Side-chain edits in a minibinder designed against a CheW-like protein

The starting design was a 71-residue helical minibinder modelled against a CheW-like domain-containing protein from Haloferacales. Its first helix lay across a largely hydrophobic surface of strands and loops, while its second and fourth helices met the target's C-terminal tail.

Target sequence: MSEQSVDIDEGDTVAPESVIEFLEFRLDGNRYALELGRVGQVIWRPATTRVPNAPAGIYGSATVEGDVAVAVDTYAVVGCDRPFADPEDAYLVLLDRHDTPQLVGLLVEAVDGIERHHVDTVSPPDEGSAPLDDRWFRATIGDDETPDIHVFDSHQLLAAIHPLEAR

Starting design: SEEERELKAIAQAYAALFWFLVKDPKIREKIEEAAGGIFSAQSPKLNERIFKILEENPDATFEEVLELVVQ

Folding the sequences together gives this model.
């Protein structure tokens, strides 16, 4: 087995099925992720309209390429102690449209980028390992001895935004 | 005016939020009827109706605006 390296294709020898791609971001200084297949777009400094009386968990709306998206206040939904800051330095993480009938985006303060992780580093969530309630997560990237990256379940995030019921 | 433009943006945001948040088919049908037959995230007649409601009811809650739309 004299060579694993193909000099032209160095770094691309890992089969796609053995690697999962994630969008990595931060809330209140802690590391989180979404599977890249759950993400449509990421927009820096989104054009938002705040709705002060919106239901809990909703910041308002955003304009995206001529469409209107619901802008979710991710901090409020997941119960971060620190309130969401001004969107001037925020990112809007648009969810894939196959996950929702409308265009929905999560407001977060920082996006670290897209990272590839081998499936062996992705495990079911550990109870109590994240700084937020366990219900939000579907996986953990990393091991028990380093700061982990906690993978959100986008369906749990959407389900926490309650439907309106008119009387 | 600047205030009018801002309120129009808020009215558009309300319509998008109603489109996302209102699940009951009976309520959605009432919104569509009130909007002149077109209910979507970008419904100009719904936006105009919401704009007038917000002008006349600056302290209305989100749910109160919905109720006024469907009256």
């Amino acid at each position: 087995m004299s060579e694993q390296s193909v000099d032209i294709d160095e770094g691309d020898t890992v089969a796609p099925e053995s690697v999962i791609e994630f969008l990595e971001f931060r809330l209140d200084g802690n590391r989180y992720a979404l599977e890249l297949g759950r993400v449509g777009q990421v927009i820096w400094r989104p054009a938002t309209t705040r709705v002060p009386n919106a239901p809990a968990g909703i910041y308002g709306s955003a304009t995206v390429e001529g469409d209107v998206a619901v802008a979710v206040d991710t901090y409020a939904v997941v119960g971060c102690d620190r309130p969401f800051a001004d969107p001037e330095d925020a990112y809007l993480v648009l969810l894939d449209r196959h996950d929702t009938p409308q265009l929905v985006g999560l407001l977060v303060e920082a996006v670290d980028g897209i990272e590839r992780h081998h499936v062996d580093t992705v495990s079911p969530p550990d109870e109590g390992s994240a700084p937020l309630d366990d219900r939000w997560f579907r996986a953990t990237i990393g091991d028990d001895e380093t700061p982990d990256i906690h993978v959100f379940d986008s369906h749990q995030l959407l389900a926490a935004i309650h439907p309106l019921e008119a009387r | 005016s600047e205030e009018e433009r801002e309120l129009k943006a808020i009215a558009q945001a309300y319509a998008a939020l109603f489109w996302f948040l209102v699940k009951d088919p009976k309520i959605r049908e009432k919104i569509e009827e009130a909007a002149g037959g077109i209910f979507s995230a970008q419904s100009p007649k719904l936006n105009e109706r919401i704009f007038k409601i917000l002008e006349e009811n600056p302290d209305a809650t989100f749910e109160e605006v919905l109720e006024l739309v469907v009256q």

On binder helix 1, Leu17 touched target Val51, Ile58 and Val70, and Phe20 touched target Val70, Gln102, Val104 and Ile161. Binder Leu21 formed a backbone hydrogen bond with target Leu164, a tail residue also contacted by Phe62, Glu63 and Leu66 of binder helix 4. All structures and effects on binding described here were computed, not measured. Each round edited the working design, meaning the best binder up to that point.

In round 1, K23I+F62N left predicted affinity about the same and was not kept. Binder loop residue 23 touched target Pro163 as either lysine or isoleucine. Asn62 gave up the phenylalanine's contacts with target Val51, Asn53, Ala54 and Pro55, but retained Leu164 and hydrogen-bonded to the Pro52 backbone, which may have offset the lost packing.

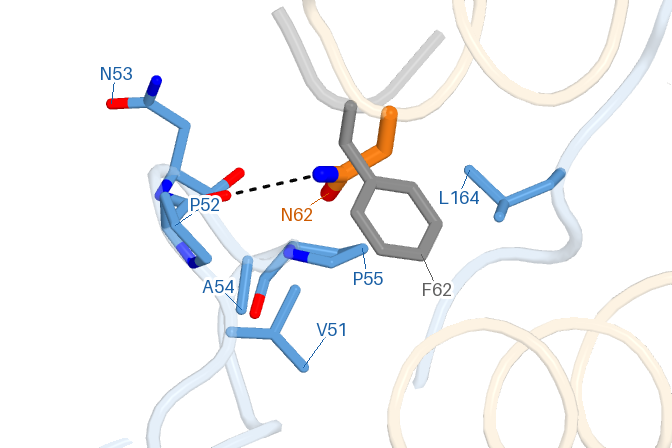
F62N near target Pro52, Pro55 and Leu164, with the old side chain gray, the new one orange and target residues blue. Here and below, any dashes link polar atoms that lie close in one sampled model; the text goes by what most predictions agree on, which may be fewer bonds.

Round 2 tried K23I+L66D, which was predicted to bind far worse. The binder could not be placed reliably, so its new contacts were unknown. Since K23I had been part of a tolerated pair, the likelier cause was Asp66, which put a charge where leucine had touched the nonpolar target residues Leu164 and Ala166.

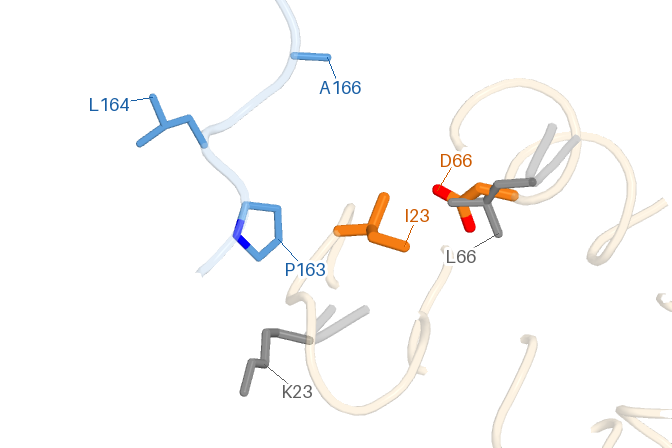
L66D and K23I with target Pro163, Leu164 and Ala166.

F18W+E63M+L66N, in round 3, was predicted to be severely damaging. Again no dependable binding geometry emerged. All three original residues had touched target Leu164, so a bulkier ring at 18 or a polar amide at 66 may have disrupted its surroundings, although no single edit could be blamed.

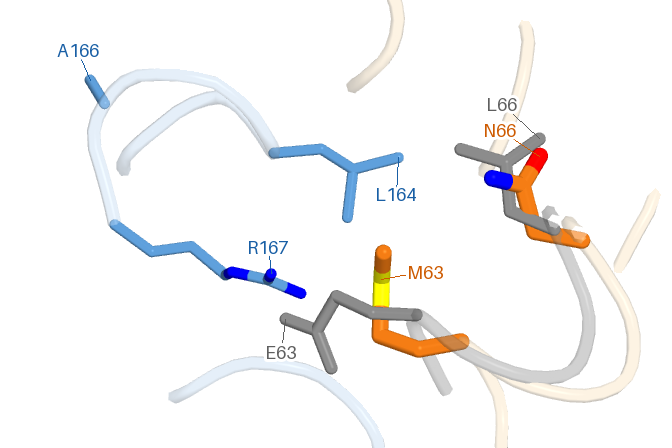
L66N and E63M with target Leu164, Ala166 and Arg167.

With L66F in round 4, predicted affinity was much higher, and this became the working design. Phe66 met target Leu164 and Ala166 just as leucine had. Its larger, flat ring plausibly covered that part of the tail more fully, outweighing contacts lost elsewhere with target Val51 and Val68.

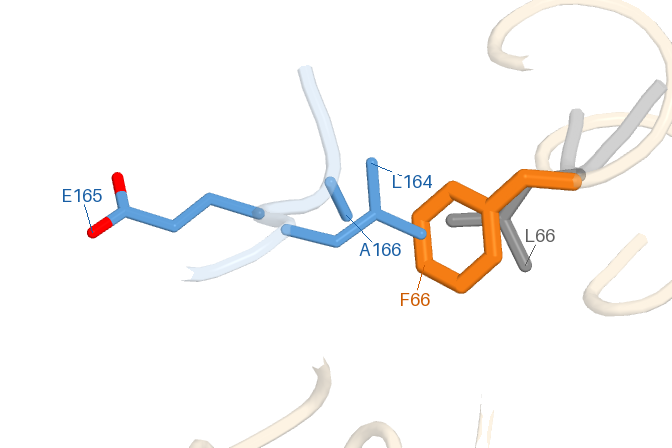
L66F beside target Leu164, Glu165 and Ala166.

Round 5 introduced K8R+A9K, which was predicted to be advantageous and was carried forward. In binder helix 1, position 8 had no persistent target contact before or after, and position 9 only grazed target Thr49 as either residue. The contacts did not explain the gain.

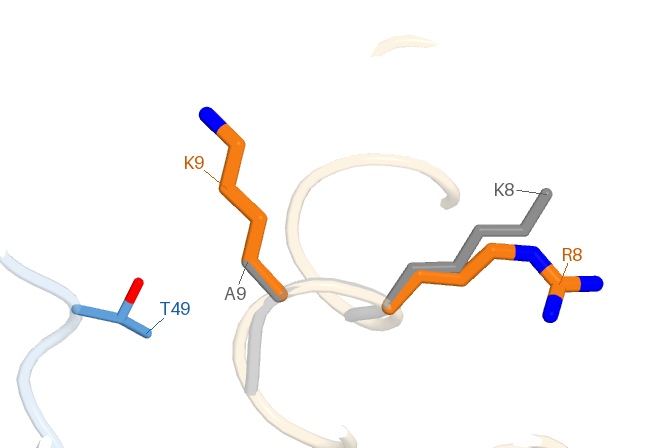
A9K and K8R with target Thr49.

The round 6 variant, F20L+E67K, was predicted to bind worse. In the working design, Phe20 reached target Ile58 and Ile161; the smaller Leu20 lost both while keeping Val70, Gln102 and Val104. On helix 4, Glu67 had touched target Ala166 and hydrogen-bonded to the Arg167 backbone, whereas Lys67 merely brushed that like-charged arginine. Either loss could have mattered.

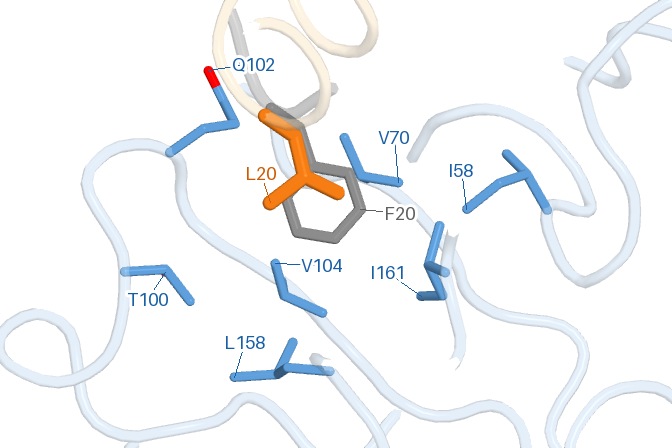
F20L among target Ile58, Val70, Gln102, Val104 and Ile161.

In round 7, F66Y lowered predicted affinity. Tyr66 stayed against target Leu164 and hydrogen-bonded to the Glu165 backbone, but lost Ala166, and binder Glu67 lost its bond to target Arg167. The added hydroxyl apparently cost more in fit than its new polar interaction returned.

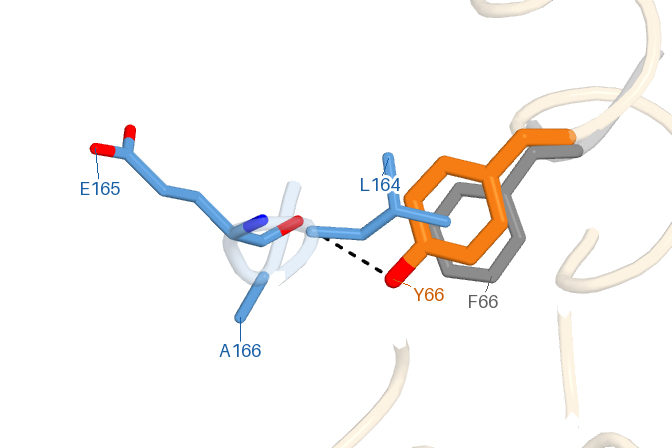
F66Y beside target Leu164, Glu165 and Ala166.

L17V+I27L was predicted to be tolerated in round 8, with no clear gain, so the working design stood. The shorter Val17 kept target Ile58 but exchanged Val51 and Val70 for Gly60. On helix 2, Leu27 reached target Leu164 and Glu165 in addition to Ala166. Both edits preserved hydrophobic character, and the gains and losses may have cancelled.

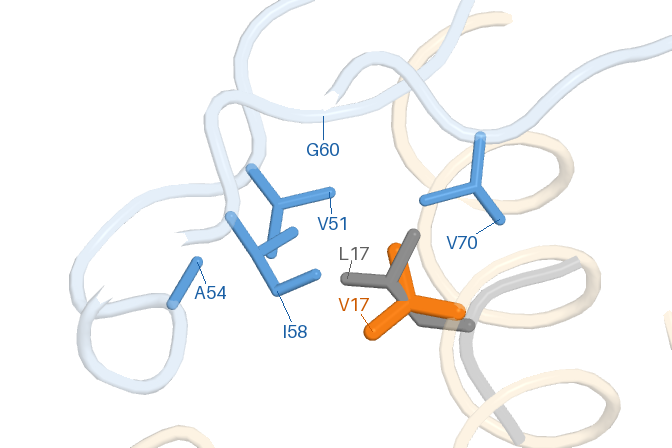
L17V among target Val51, Ile58, Gly60 and Val70.

Round 9 combined L17V+F66L, and predicted affinity was lower. Val17 made the same contacts as in round 8, but Leu66 had no lasting hold on the tail, and binder Phe18 lost target Leu164. The comparison pointed toward removal of the ring at 66 as the cause.

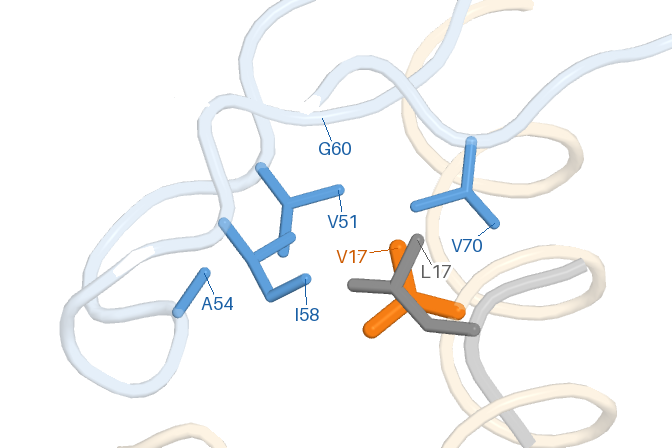
L17V with target Val51, Ala54, Ile58, Gly60 and Val70.

Q12H+Q42M, in round 10, was predicted to be damaging. Both glutamines had rested against target Val68. His12, on helix 1, scarcely reached it, while Met42, in a loop, kept that contact but lost the hydrogen bond to the target Gly66 backbone. A methionine side chain cannot donate such a bond, though the two edits were not tested separately.

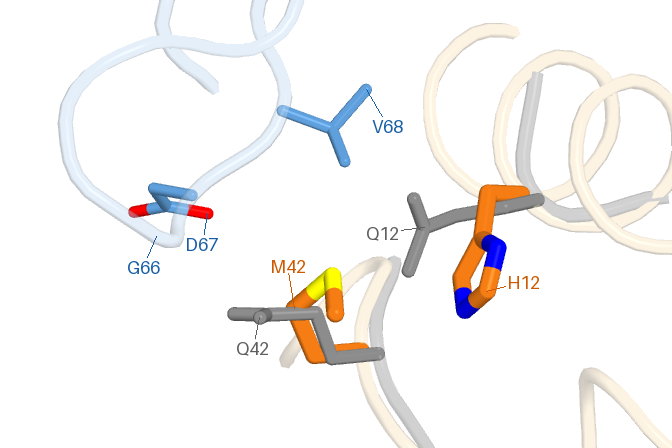
Q42M and Q12H near target Gly66, Asp67 and Val68.

Round 11 tested F66L alone, and the design was predicted to bind worse. Phe66 had spanned target Leu164, Glu165 and Ala166, whereas leucine reached only Leu164. Binder Ile27 also lost target Ala166. This reversal of round 4 supported the idea that the ring's breadth helped seat the tail.

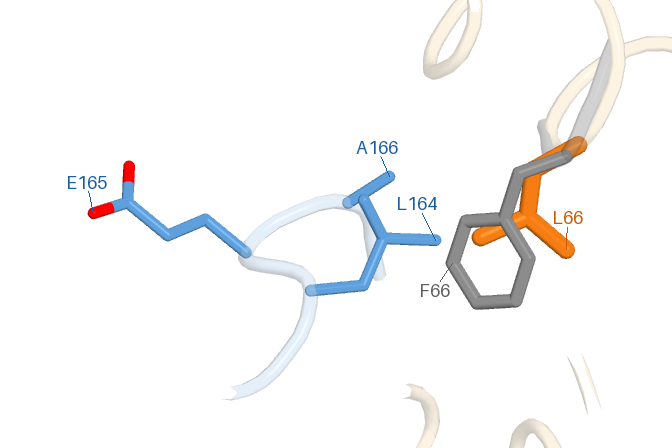
F66L beside target Leu164, Glu165 and Ala166.

After A13L+L17F+I27W in round 12, predicted affinity was far lower. The original residues had faced target Thr49, the patch around Ile58, and Ala166, respectively, but the variant yielded no trustworthy complex. Enlarging all three side chains at once may have crowded the interface.

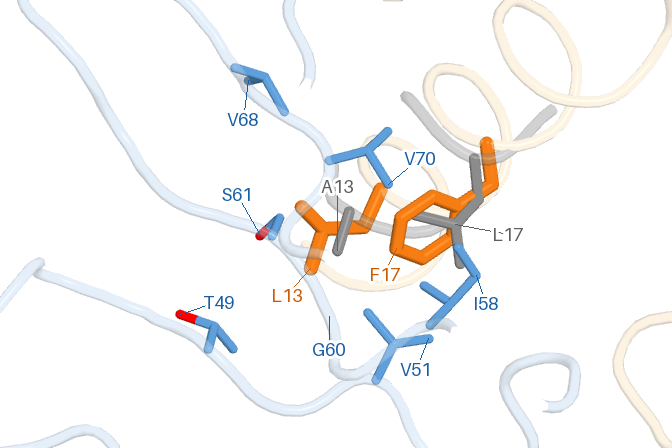
L17F and A13L with target Thr49, Val51, Ile58 and Val70.

In round 13, L17V+F20Q+V70I was predicted to be strongly damaging. Of the phenylalanine's target partners, Gln20 retained only Val70. Binder Val17 again touched target Ile58 and Gly60, and binder Ile70, on helix 4, made firmer contact with target Ala166. A polar amide facing a mostly hydrophobic patch was the most plausible problem, although it was not isolated.

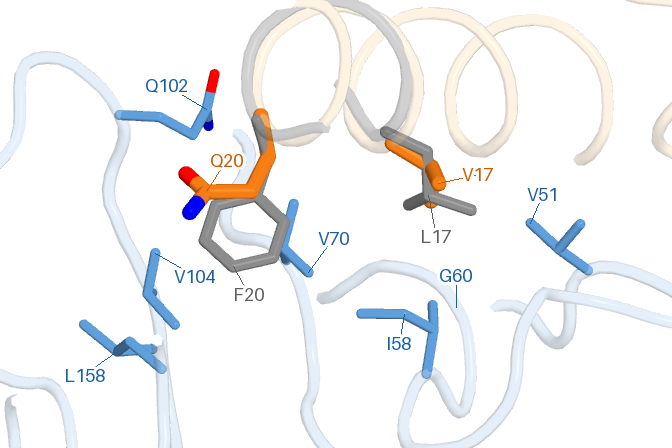
F20Q and L17V among target Ile58, Val70, Gln102 and Val104.

Round 14 paired I27L+F66L and gave a design predicted to bind worse. Leu27 touched target Ala166 as isoleucine had, while Leu66 again held only target Leu164. New helix 1 contacts with target Thr49, Val68 and Pro101 apparently could not make up for the missing ring.

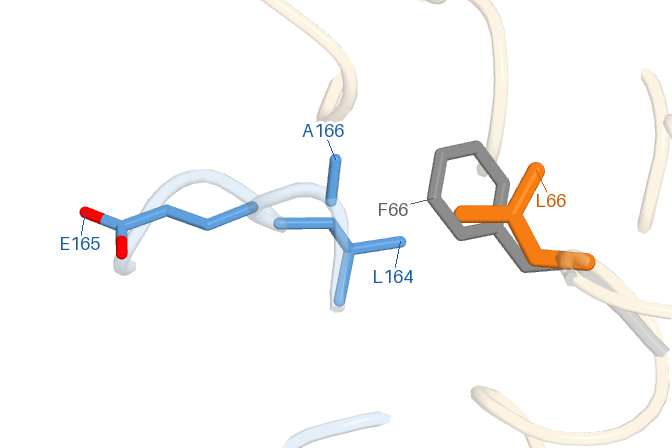
F66L with target Leu164, Glu165 and Ala166.

For L17V+W19M+F20M in round 15, predicted affinity was higher, and all three edits entered the working design. Val17 now touched target Pro55, Ile58 and Val70, and Met19 preserved the tryptophan's contact with target Gln102. Met20 kept target Ile58, Val70, Gln102 and Val104 but lost Ile161, which binder Leu21 picked up. Long, flexible and nonpolar, methionine retained Ile58 where leucine and glutamine had not. The slimmer side chains may have let helix 1 settle better, but the credit belonged to the set.

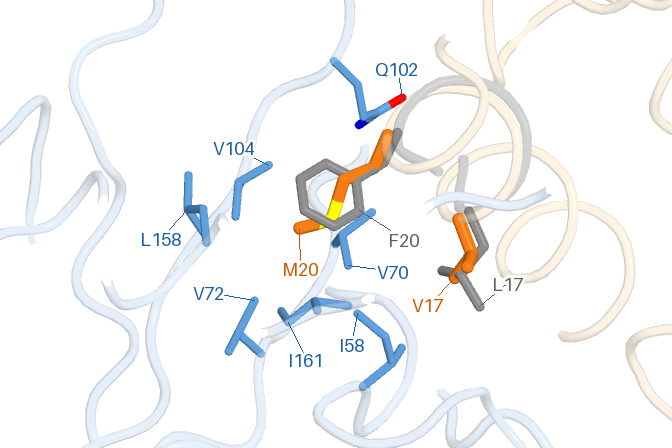
F20M and L17V among target Ile58, Val70, Gln102, Val104 and Ile161.

Round 16 made L21F+I27K, which was predicted to bind much worse. Phe21 spread onto target Ile58, His162 and Pro163, but the backbone hydrogen bond to Leu164 disappeared. The charged Lys27 lost the isoleucine's contacts with target Glu165 and Ala166. Despite new hydrogen bonds from binder residues 23 and 24 to target Glu165, either edit may have shifted the tail unfavorably.

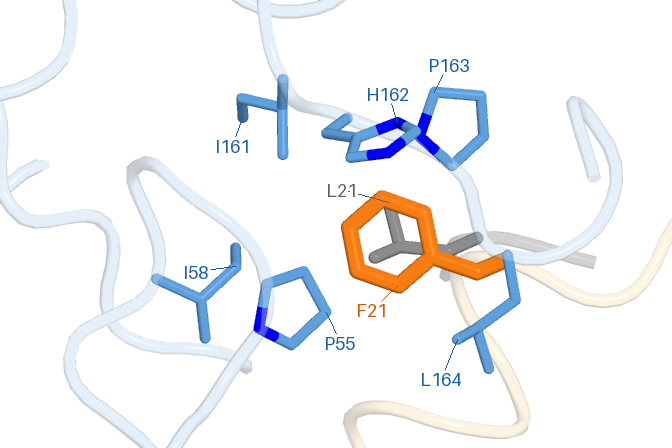
L21F among target Pro55, Ile58, Ile161, His162, Pro163 and Leu164.

The best design was that of round 15, carrying K8R+A9K+L17V+W19M+F20M+L66F. It was predicted to bind far better than the start, and its interface was modelled with confidence.

Final design: SEEERELRKIAQAYAAVFMMLVKDPKIREKIEEAAGGIFSAQSPKLNERIFKILEENPDATFEEVFELVVQ

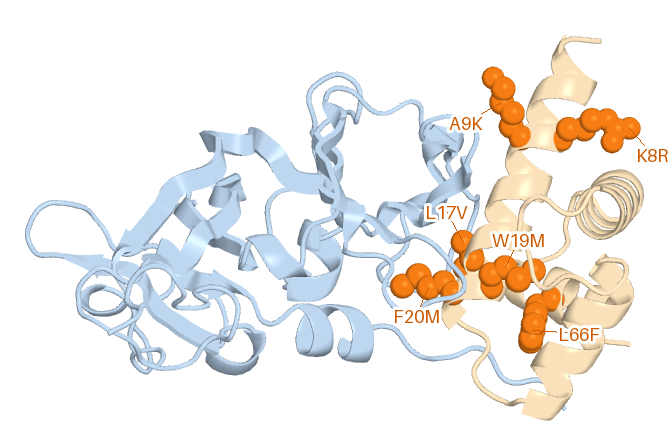
The final complex, with the target pale blue, the binder pale orange and side chains that differ from the start as orange spheres.

Overall, the predictions favored a binder that covered the target's hydrophobic patch around Ile58, Val70 and Val104 while holding its tail from Leu164 to Ala166. At the patch, they favored a modest aliphatic residue at binder position 17 and a far-reaching nonpolar one at 20, with Val17, Met19 and Met20 the best combination tried. At the tail, the clearest preference was phenylalanine at binder position 66 over leucine or tyrosine, accompanied by Leu21 with its backbone hydrogen bond and by isoleucine or leucine at 27. Binder Arg8 and Lys9 helped as a pair for unclear reasons, and positions 23 and 62 accepted a joint change. The features to avoid, all inferred from combined edits, were polar or charged side chains at 20, 27 or 66, extra bulk at 13, 17, 21 or 27, and replacing Gln12 and Gln42 together.